The target is integration host factor from Actinomycetota.

Target sequence: MEVAATADSNSIASSPLPQHLQALERANRVRLARAALKRSIASGEVSVTKVIAECPWQTETMTLSELLRAQPRWGRTRTRKLLASVGLSENKRLDTLTERQRMLLVSQLRPH

Starting binder sequence: QDFDEEQSEDEMFALNMLRFLIEHPSKEIAEALLIFLRTMKEEDDSEFAEKLIDLVEDILKNQ

Predicted complex (target, then binder):
């Protein structure tokens, strides 16, 4: 599942300090953004429906279950029921949703 | 093995960075590695990450 691209430059390998720092910075950027997004969803500051509609870059590897469960009061049972109602698997990744699936899921989650 | 495959890959990444940090002390790399480890601890409740955080902090204190 690791999506961190292996280093593309072989000739730069002679300068290991910048490469190691760059690799860490790249890995941290994704993980920190994902963690921050989950906290924003938990606080209610960011709506899950907006995340599903926009599919921002930090959600590239998130599953629907992981995303929905970041919401307060959303446990496994509630998440499973919602996904079953739209015919989607808990393991389905956000970035693999078709436009139709995305619109259907958002319509089931909108407060209004 | 004792660890999940996914955790094992992140743990190997962290170990490789730790080995580099020991050979080439760098505050920037140590701080970036701490961020990686703390995020891993939050997502996975990882004892591995907790232990490595302590080691990296000790390295910084001794440098």
């Amino acid at each position: 599942m690791e999506v961190a691209a292996t280093a593309d430059s072989n000739s730069i390998a002679s300068s290991p300090l910048p490469q190691h720092l760059q690799a860490l910075e790249r890995a941290n950027r994704v993980r920190l953004a994902r963690a921050a997004l989950k906290r924003s969803i938990a606080s209610g500051e960011v709506s899950v429906t907006k995340v599903i509609a926009e599919c921002p870059w930090q959600t590239e590897t998130m599953t629907l279950s992981e995303l929905l469960r970041a919401q307060p009061r959303w446990g496994r049972t509630r998440t499973r029921k919602l996904l079953a109602s739209v015919g989607l698997s808990e393991n389905k990744r956000l970035d693999t949703l078709t436009e139709r699936q995305r619109m259907l899921l958002v319509s089931q989650l909108r407060p209004h | 093995q004792d660890f999940d495959e996914e955790q094992s890959e992140d743990e190997m990444f962290a170990l490789n960075m730790l080995r580099f940090l020991i050979e080439h002390p760098s505050k920037e790399i140590a701080e970036a590695l701490l961020i990686f480890l703390r995020t891993m601890k939050e997502e996975d409740d990882s004892e591995f990450a907790e232990k490595l955080i302590d080691l990296v902090e000790d390295i910084l204190k001794n440098q």

All structures and binding effects described here are predicted by computation, and none has been measured in a laboratory.

The first candidate carries L33->W + T39->D + E43->W, all in the binder's second helix. L33 rests against target L24, while T39 touches target R31 and E43 forms a salt bridge with it. Predicted affinity decreases sharply, and the starting design remains the parent sequence. The candidate cannot be placed reliably on the target, so its contacts are unknown; losing the salt bridge and crowding in bulky tryptophans are both plausible causes.

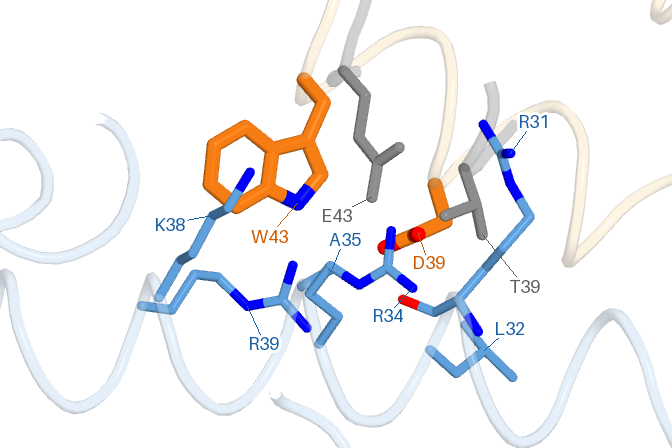
E43->W and T39->D overlaid on the parent pose near target R31, R34 and K38, with old side chains gray, new ones orange and target residues blue. The close-ups each come from a single predicted structure, whose polar contacts are dashed; the description keeps to bonds found in a majority of the models.

M17->I + E42->R + E43->L alters a first-helix methionine lying against target H20 and L24, a second-helix glutamate with no regular partner, and the glutamate paired with target R31. This candidate comes out behind in the prediction. No dependable binding geometry emerges, but removing acids and adding an arginine probably suits this arginine-rich target surface poorly.

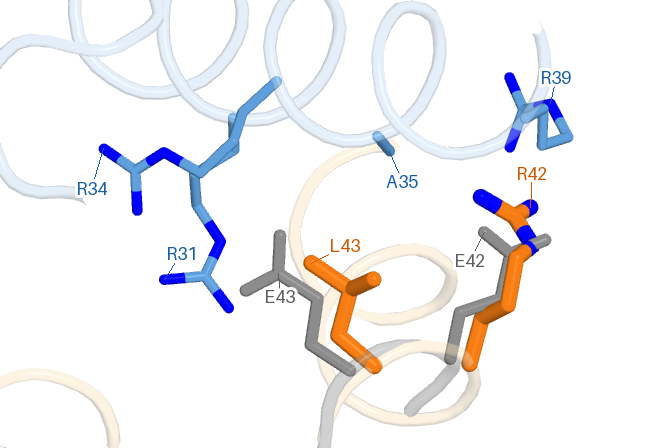
E43->L and E42->R overlaid on the parent pose, with target R31, R34, A35 and R39.

E6->R reverses the charge of a first-helix residue that makes no lasting contact with the target. The predicted effect is strongly positive, and this becomes the parent sequence. The arginine forms a salt bridge with target E66, lies against target T61 and hydrogen-bonds to its backbone. These interactions apparently outweigh the cost of approaching the positive charge of target R34.

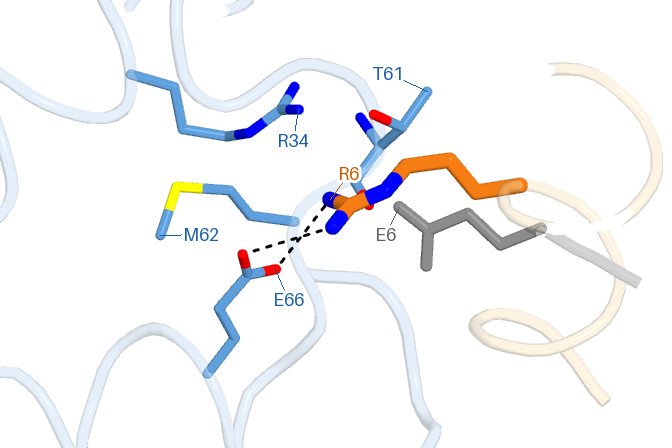
E6->R with target R34, T61, M62 and E66, the old binder overlaid on the new pose.

In R6->S + F20->L + I29->F, that arginine changes along with two hydrophobic residues: first-helix F20, which covers target P16, L17 and H20, and second-helix I29, which meets target L17 and L21. The combination is predicted to be damaging. F29 reaches further, adding target H20 and L24, but S6 holds nothing and the new leucine retains only target H20. The losses at positions 6 and 20 likely dominate.

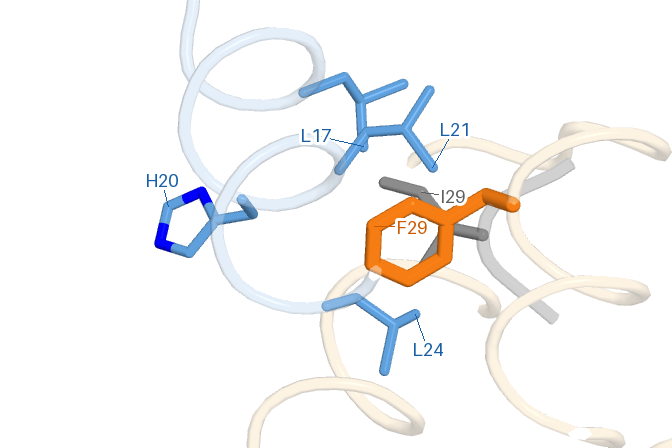
I29->F among target L17, H20, L21 and L24.

D4->T + A32->Q changes a loop residue with no steady partner and a second-helix alanine that touches target L24 and makes a backbone hydrogen bond with target N28. Predicted affinity increases, and both mutations enter the parent sequence. Q32 keeps the alanine's contacts, extends to target L21 and E25, and adds a side-chain hydrogen bond to target N28, although binder M40 and D44 lose contact with target R31. Since T4 remains unengaged, the glutamine is the likelier contributor, but it is not tested alone.

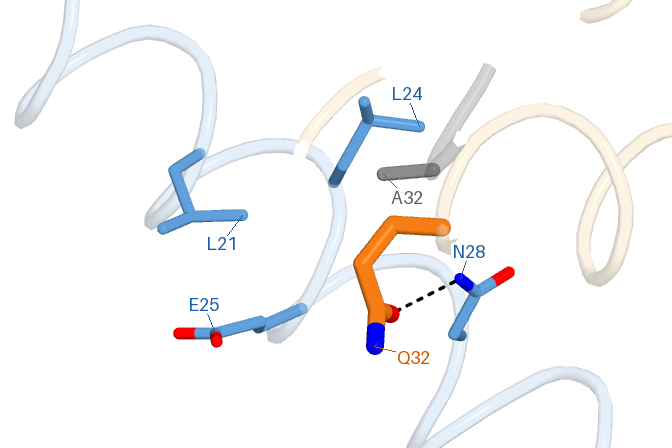
A32->Q beside target L21, L24, E25 and N28.

F36->D replaces a second-helix phenylalanine that lies across target L24, A27 and R31 and shares a backbone hydrogen bond with target N28. It is predicted to destabilize the complex severely. No reliable pose results. A short, charged side chain presumably cannot cover this largely nonpolar patch, even with an arginine nearby.

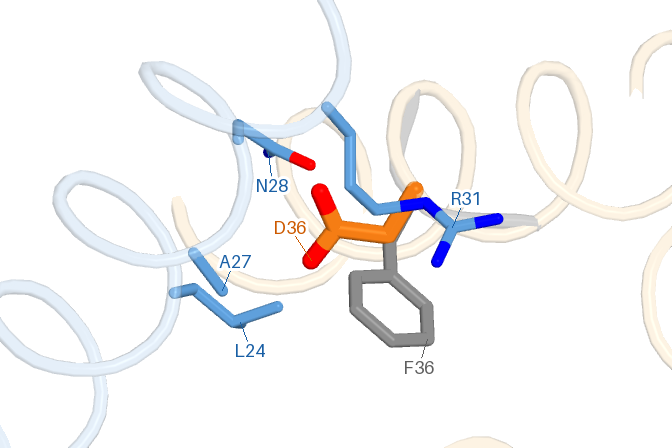
F36->D overlaid on the parent pose, with target L24, A27, N28 and R31.

F36->W puts a larger ring on the same patch. The predicted effect is negative, so phenylalanine stays. Tryptophan preserves the old contacts and also leans on target N28, and binder M40 and D44 regain target R31, while Q32 loses target L21. The extra bulk may disturb its neighbor, but the contacts offer no clear explanation.

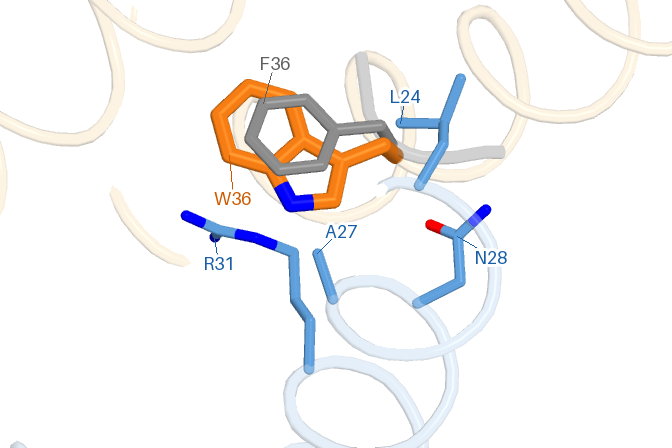
F36->W against target L24, A27, N28 and R31.

D10->Y + L33->W exchanges a first-helix aspartate, salt-bridged to target R31, and the leucine beside target L24. The candidate comes out far behind in the prediction. Its placement on the target is uncertain. Tyrosine cannot supply the charge pairing, and tryptophan may be too large for position 33, but the two effects cannot be separated.

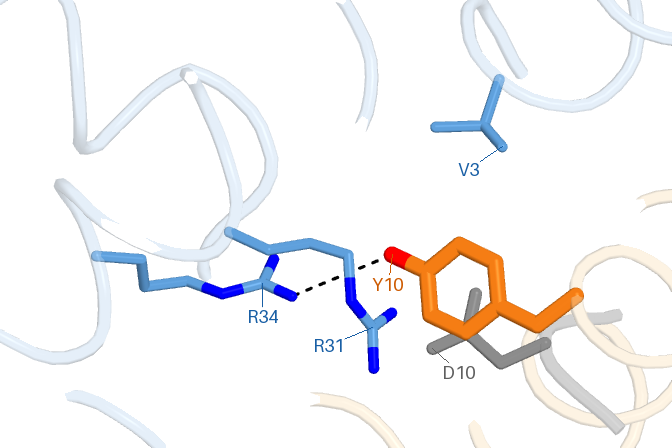
D10->Y with target V3, R31 and R34.

F13->I + F20->H changes two rings on the first helix, F13 against target A23, L24 and A27, and F20 against target P16, L17 and H20. A large decrease in predicted affinity follows. The isoleucine misses target A27, the histidine keeps only target L17, and binder Q32 slips off target L21 and L24. Thinner hydrophobic coverage is a likely cause.

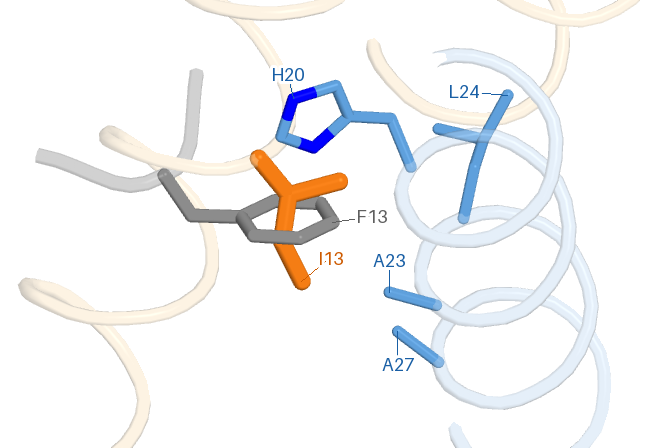
F13->I near target H20, A23, L24 and A27.

The next candidate is M17->H + I29->H + Q32->N. In the parent sequence M17 meets target H20 and L24, I29 meets target L17 and L21, and Q32 spans target L21, L24, E25 and N28. The set is predicted to destabilize the complex. Binder H17 keeps the methionine's partners, but H29 only grazes the target's leucines, and the shorter N32 loses target E25 and the side-chain hydrogen bond to target N28. Both reach and nonpolar character seem to matter here.

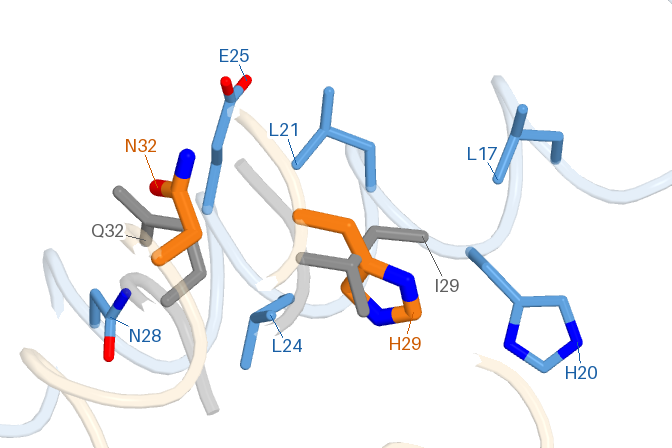
Q32->N and I29->H facing target L17, L21, L24, E25 and N28.

F20->L + L33->F + I35->H alters the ring over target P16, L17 and H20, the leucine at target L24, and a second-helix isoleucine touching target N28 and L32. The predicted effect is strongly negative. Positions 33 and 35 keep their partners, but position 20 loses target P16, binder Q32 loses target E25, and binder F36 no longer lies on target R31. Several small misfits may be adding up.

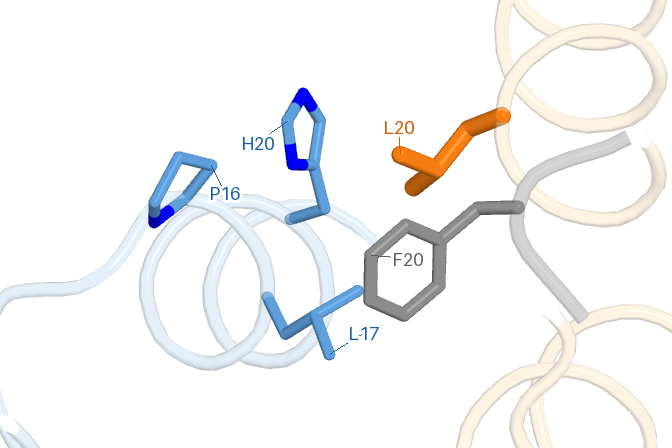
F20->L beside target P16, L17 and H20.

R6->W + M17->H + Q32->K replaces the arginine at target T61 and E66, the methionine at target H20 and L24, and the glutamine bonded to target N28. Together they are predicted to be very damaging. K32 gains a salt bridge with target E25 and binder H17 a hydrogen bond with target H20, yet W6 finds no partner and the side-chain bond to target N28 disappears. The new polar pairs apparently cannot repay those losses.

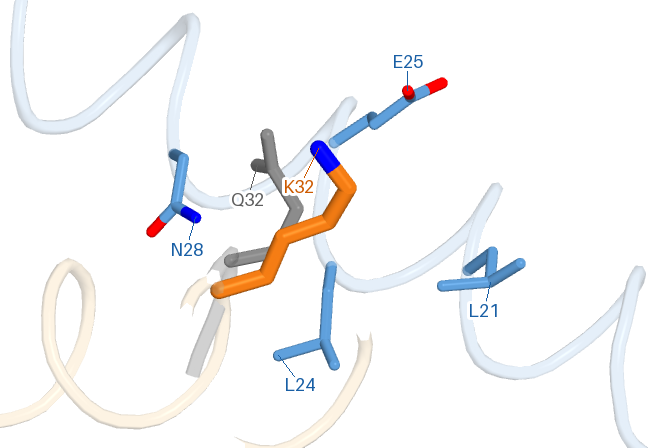
Q32->K with target L21, L24, E25 and N28.

F13->S + I29->F + D44->Q changes the ring on target A23, L24 and A27, the isoleucine on target L17 and L21, and a second-helix aspartate now without a steady contact. This candidate comes out ahead in the prediction and becomes the parent sequence. Neither S13 nor Q44 engages the target, but F29 spreads across target L17, H20, L21 and L24, and binder loop residues H24 and S26 settle against target P16 and L17, respectively. Better packing at this end plausibly compensates for the missing F13. Unlike the earlier candidate with I29->F, this one retains R6 and F20.

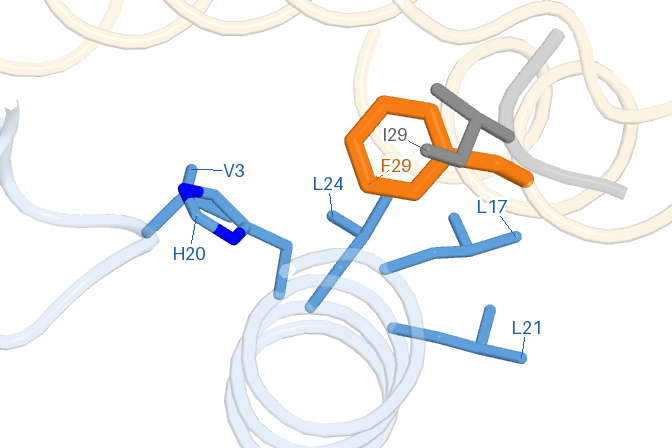
I29->F with target V3, L17, H20, L21 and L24.

E9->G + I35->M involves a first-helix glutamate with no regular target contact and the isoleucine against target N28 and L32. Predicted affinity decreases greatly. Methionine keeps the same partners, while binder T39 loses its hydrogen bond to target R31 and its contact with target L32. Glycine may also loosen the helix that carries R6 and D10, an effect that contacts alone would not reveal.

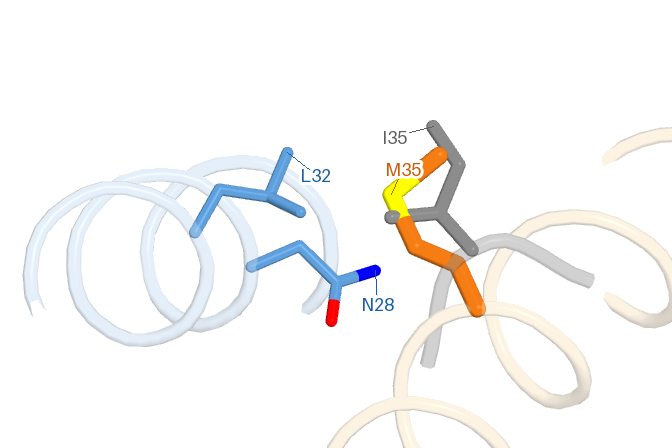
I35->M next to target N28 and L32.

E9->H + I35->N + F36->W changes those same two positions and the phenylalanine that now lies on target L24 and R31. The prediction puts it far behind the parent sequence, with no trustworthy pose. Tryptophan was already unfavorable alone, and a polar asparagine probably makes a poor neighbor for target L32.

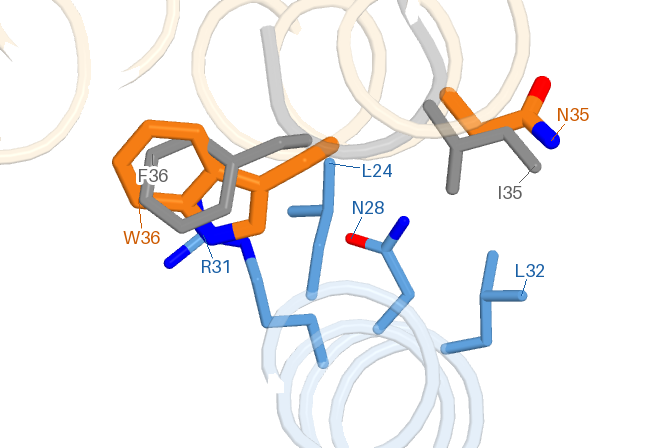
F36->W and I35->N overlaid on the parent pose, with target L24, N28, R31 and L32.

R6->Q + D54->P replaces the arginine that binds target T61 and E66 and a third-helix aspartate with no steady target contact. The pair is predicted to be highly destabilizing to the complex. Neither new residue engages the target, and binder T39 again loosens from target R31 and L32. The lost salt bridge is a likely cause, though proline may also disrupt the binder's own helix.

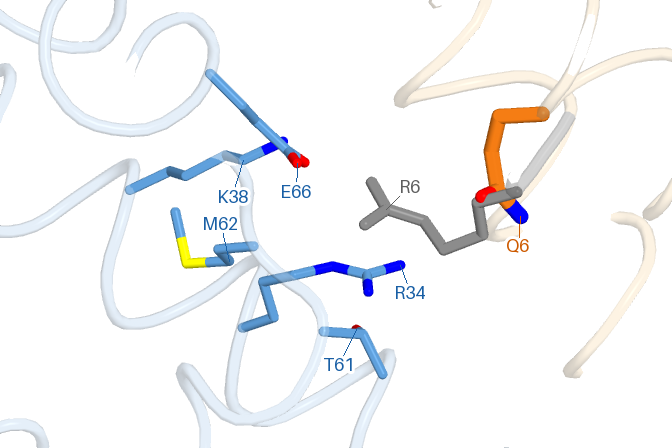
R6->Q near target R34, K38, T61 and E66.

In F3->H + D10->Q + E28->N, the original residues are a loop phenylalanine against target E66, the aspartate paired with target R31, and a second-helix glutamate touching target L21 close to target E25. The predicted effect is large and negative. The asparagine keeps target L21 and removes the like-charge pairing, but H3 disengages and Q10 scarcely reaches target R31. Any relief from repulsion appears small beside these losses.

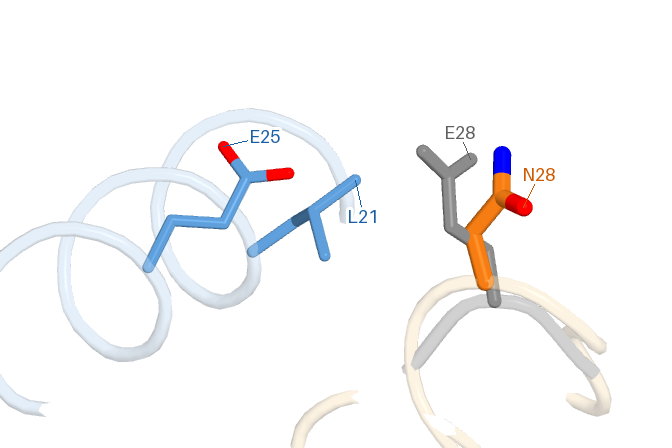
E28->N beside target L21 and E25.

F20->Y + T39->F adds a hydroxyl to the ring over target P16, L17 and H20 and replaces the threonine that hydrogen-bonds to target R31 and touches target L32. Predicted affinity decreases steeply. Tyrosine keeps the ring's contacts and bonds to the backbone of target L17, but binder H24 leaves target P16, and F39 cannot make the threonine's hydrogen bond. That loss or the added bulk could be responsible, although the contacts hardly explain so large a drop.

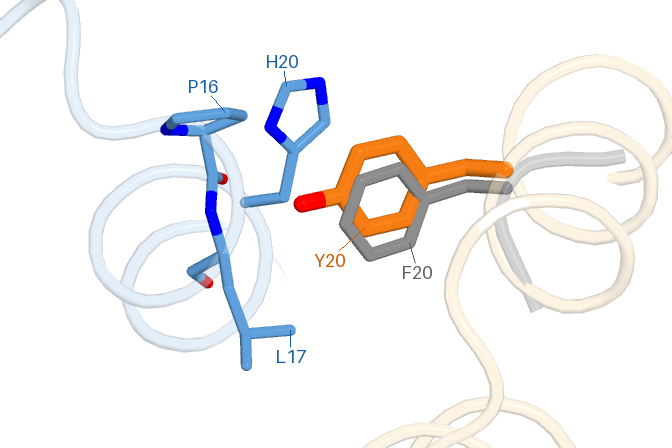
F20->Y with target P16, L17 and H20.

D10->K reverses the charge of the aspartate that pairs with target R31. It is predicted to be severely damaging. The lysine makes no lasting contact and the binder adopts a different pose, probably because attraction to target R31 has turned into repulsion.

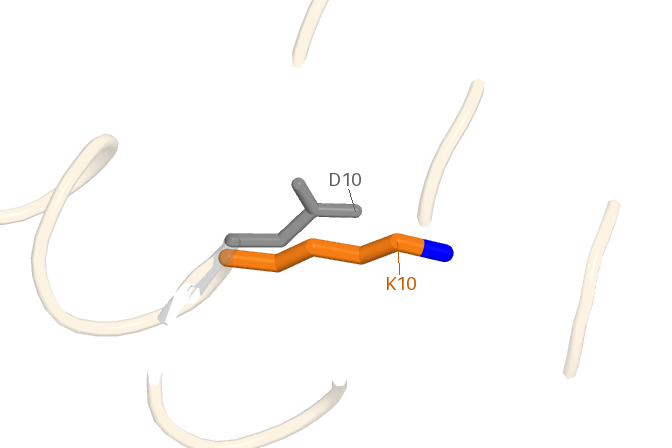
D10->K, with the old binder overlaid on the new pose and no target residue near enough to draw.

The best design in the series carries D4->T + E6->R + F13->S + I29->F + A32->Q + D44->Q. It comes out far ahead of the starting design in the prediction, and its interface is modelled with confidence.

Its sequence is: QDFTERQSEDEMSALNMLRFLIEHPSKEFAEQLLIFLRTMKEEQDSEFAEKLIDLVEDILKNQ

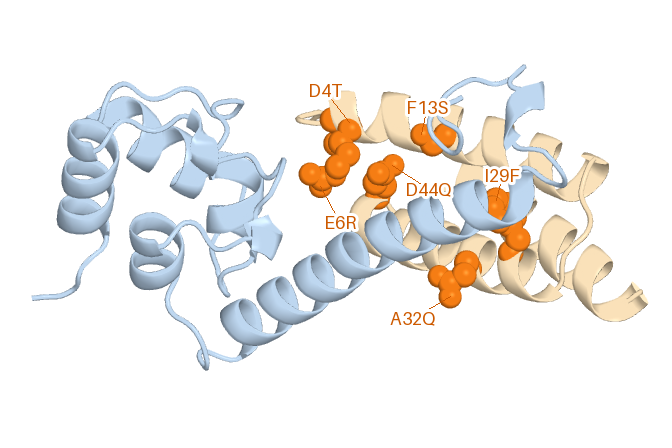
The whole final complex, with the target pale blue, the binder pale orange and side chains that differ from the start as orange spheres.

The predictions favor a binder that covers the target's nonpolar stretch from P16 to L24 and matches the charges beyond it. Single mutations give the firmest evidence: arginine at binder position 6 to reach target T61 and E66, aspartate rather than lysine at 10 to pair with target R31, and phenylalanine rather than aspartate or tryptophan at 36 to lie on target L24 and R31.

Combined mutations suggest the rest with less certainty. They favor phenylalanines at binder positions 20 and 29 around target L17 and H20, and a glutamine at 32, long enough to hydrogen-bond to target N28. They also favor keeping isoleucine at 35 and threonine at 39 by target L32, and glutamate at 43, which in the best design pairs with target R34 and K38. The ring at binder position 13 can be spared, at least alongside F29 and Q44.

The predictions argue against smaller or more polar replacements for binder F20, large aromatics at 33 and 39, and glycine or proline within the helices, although each appears only with other mutations. They also discourage trading away the interactions of binder R6, D10 or T39 for a new hydrogen bond or salt bridge elsewhere.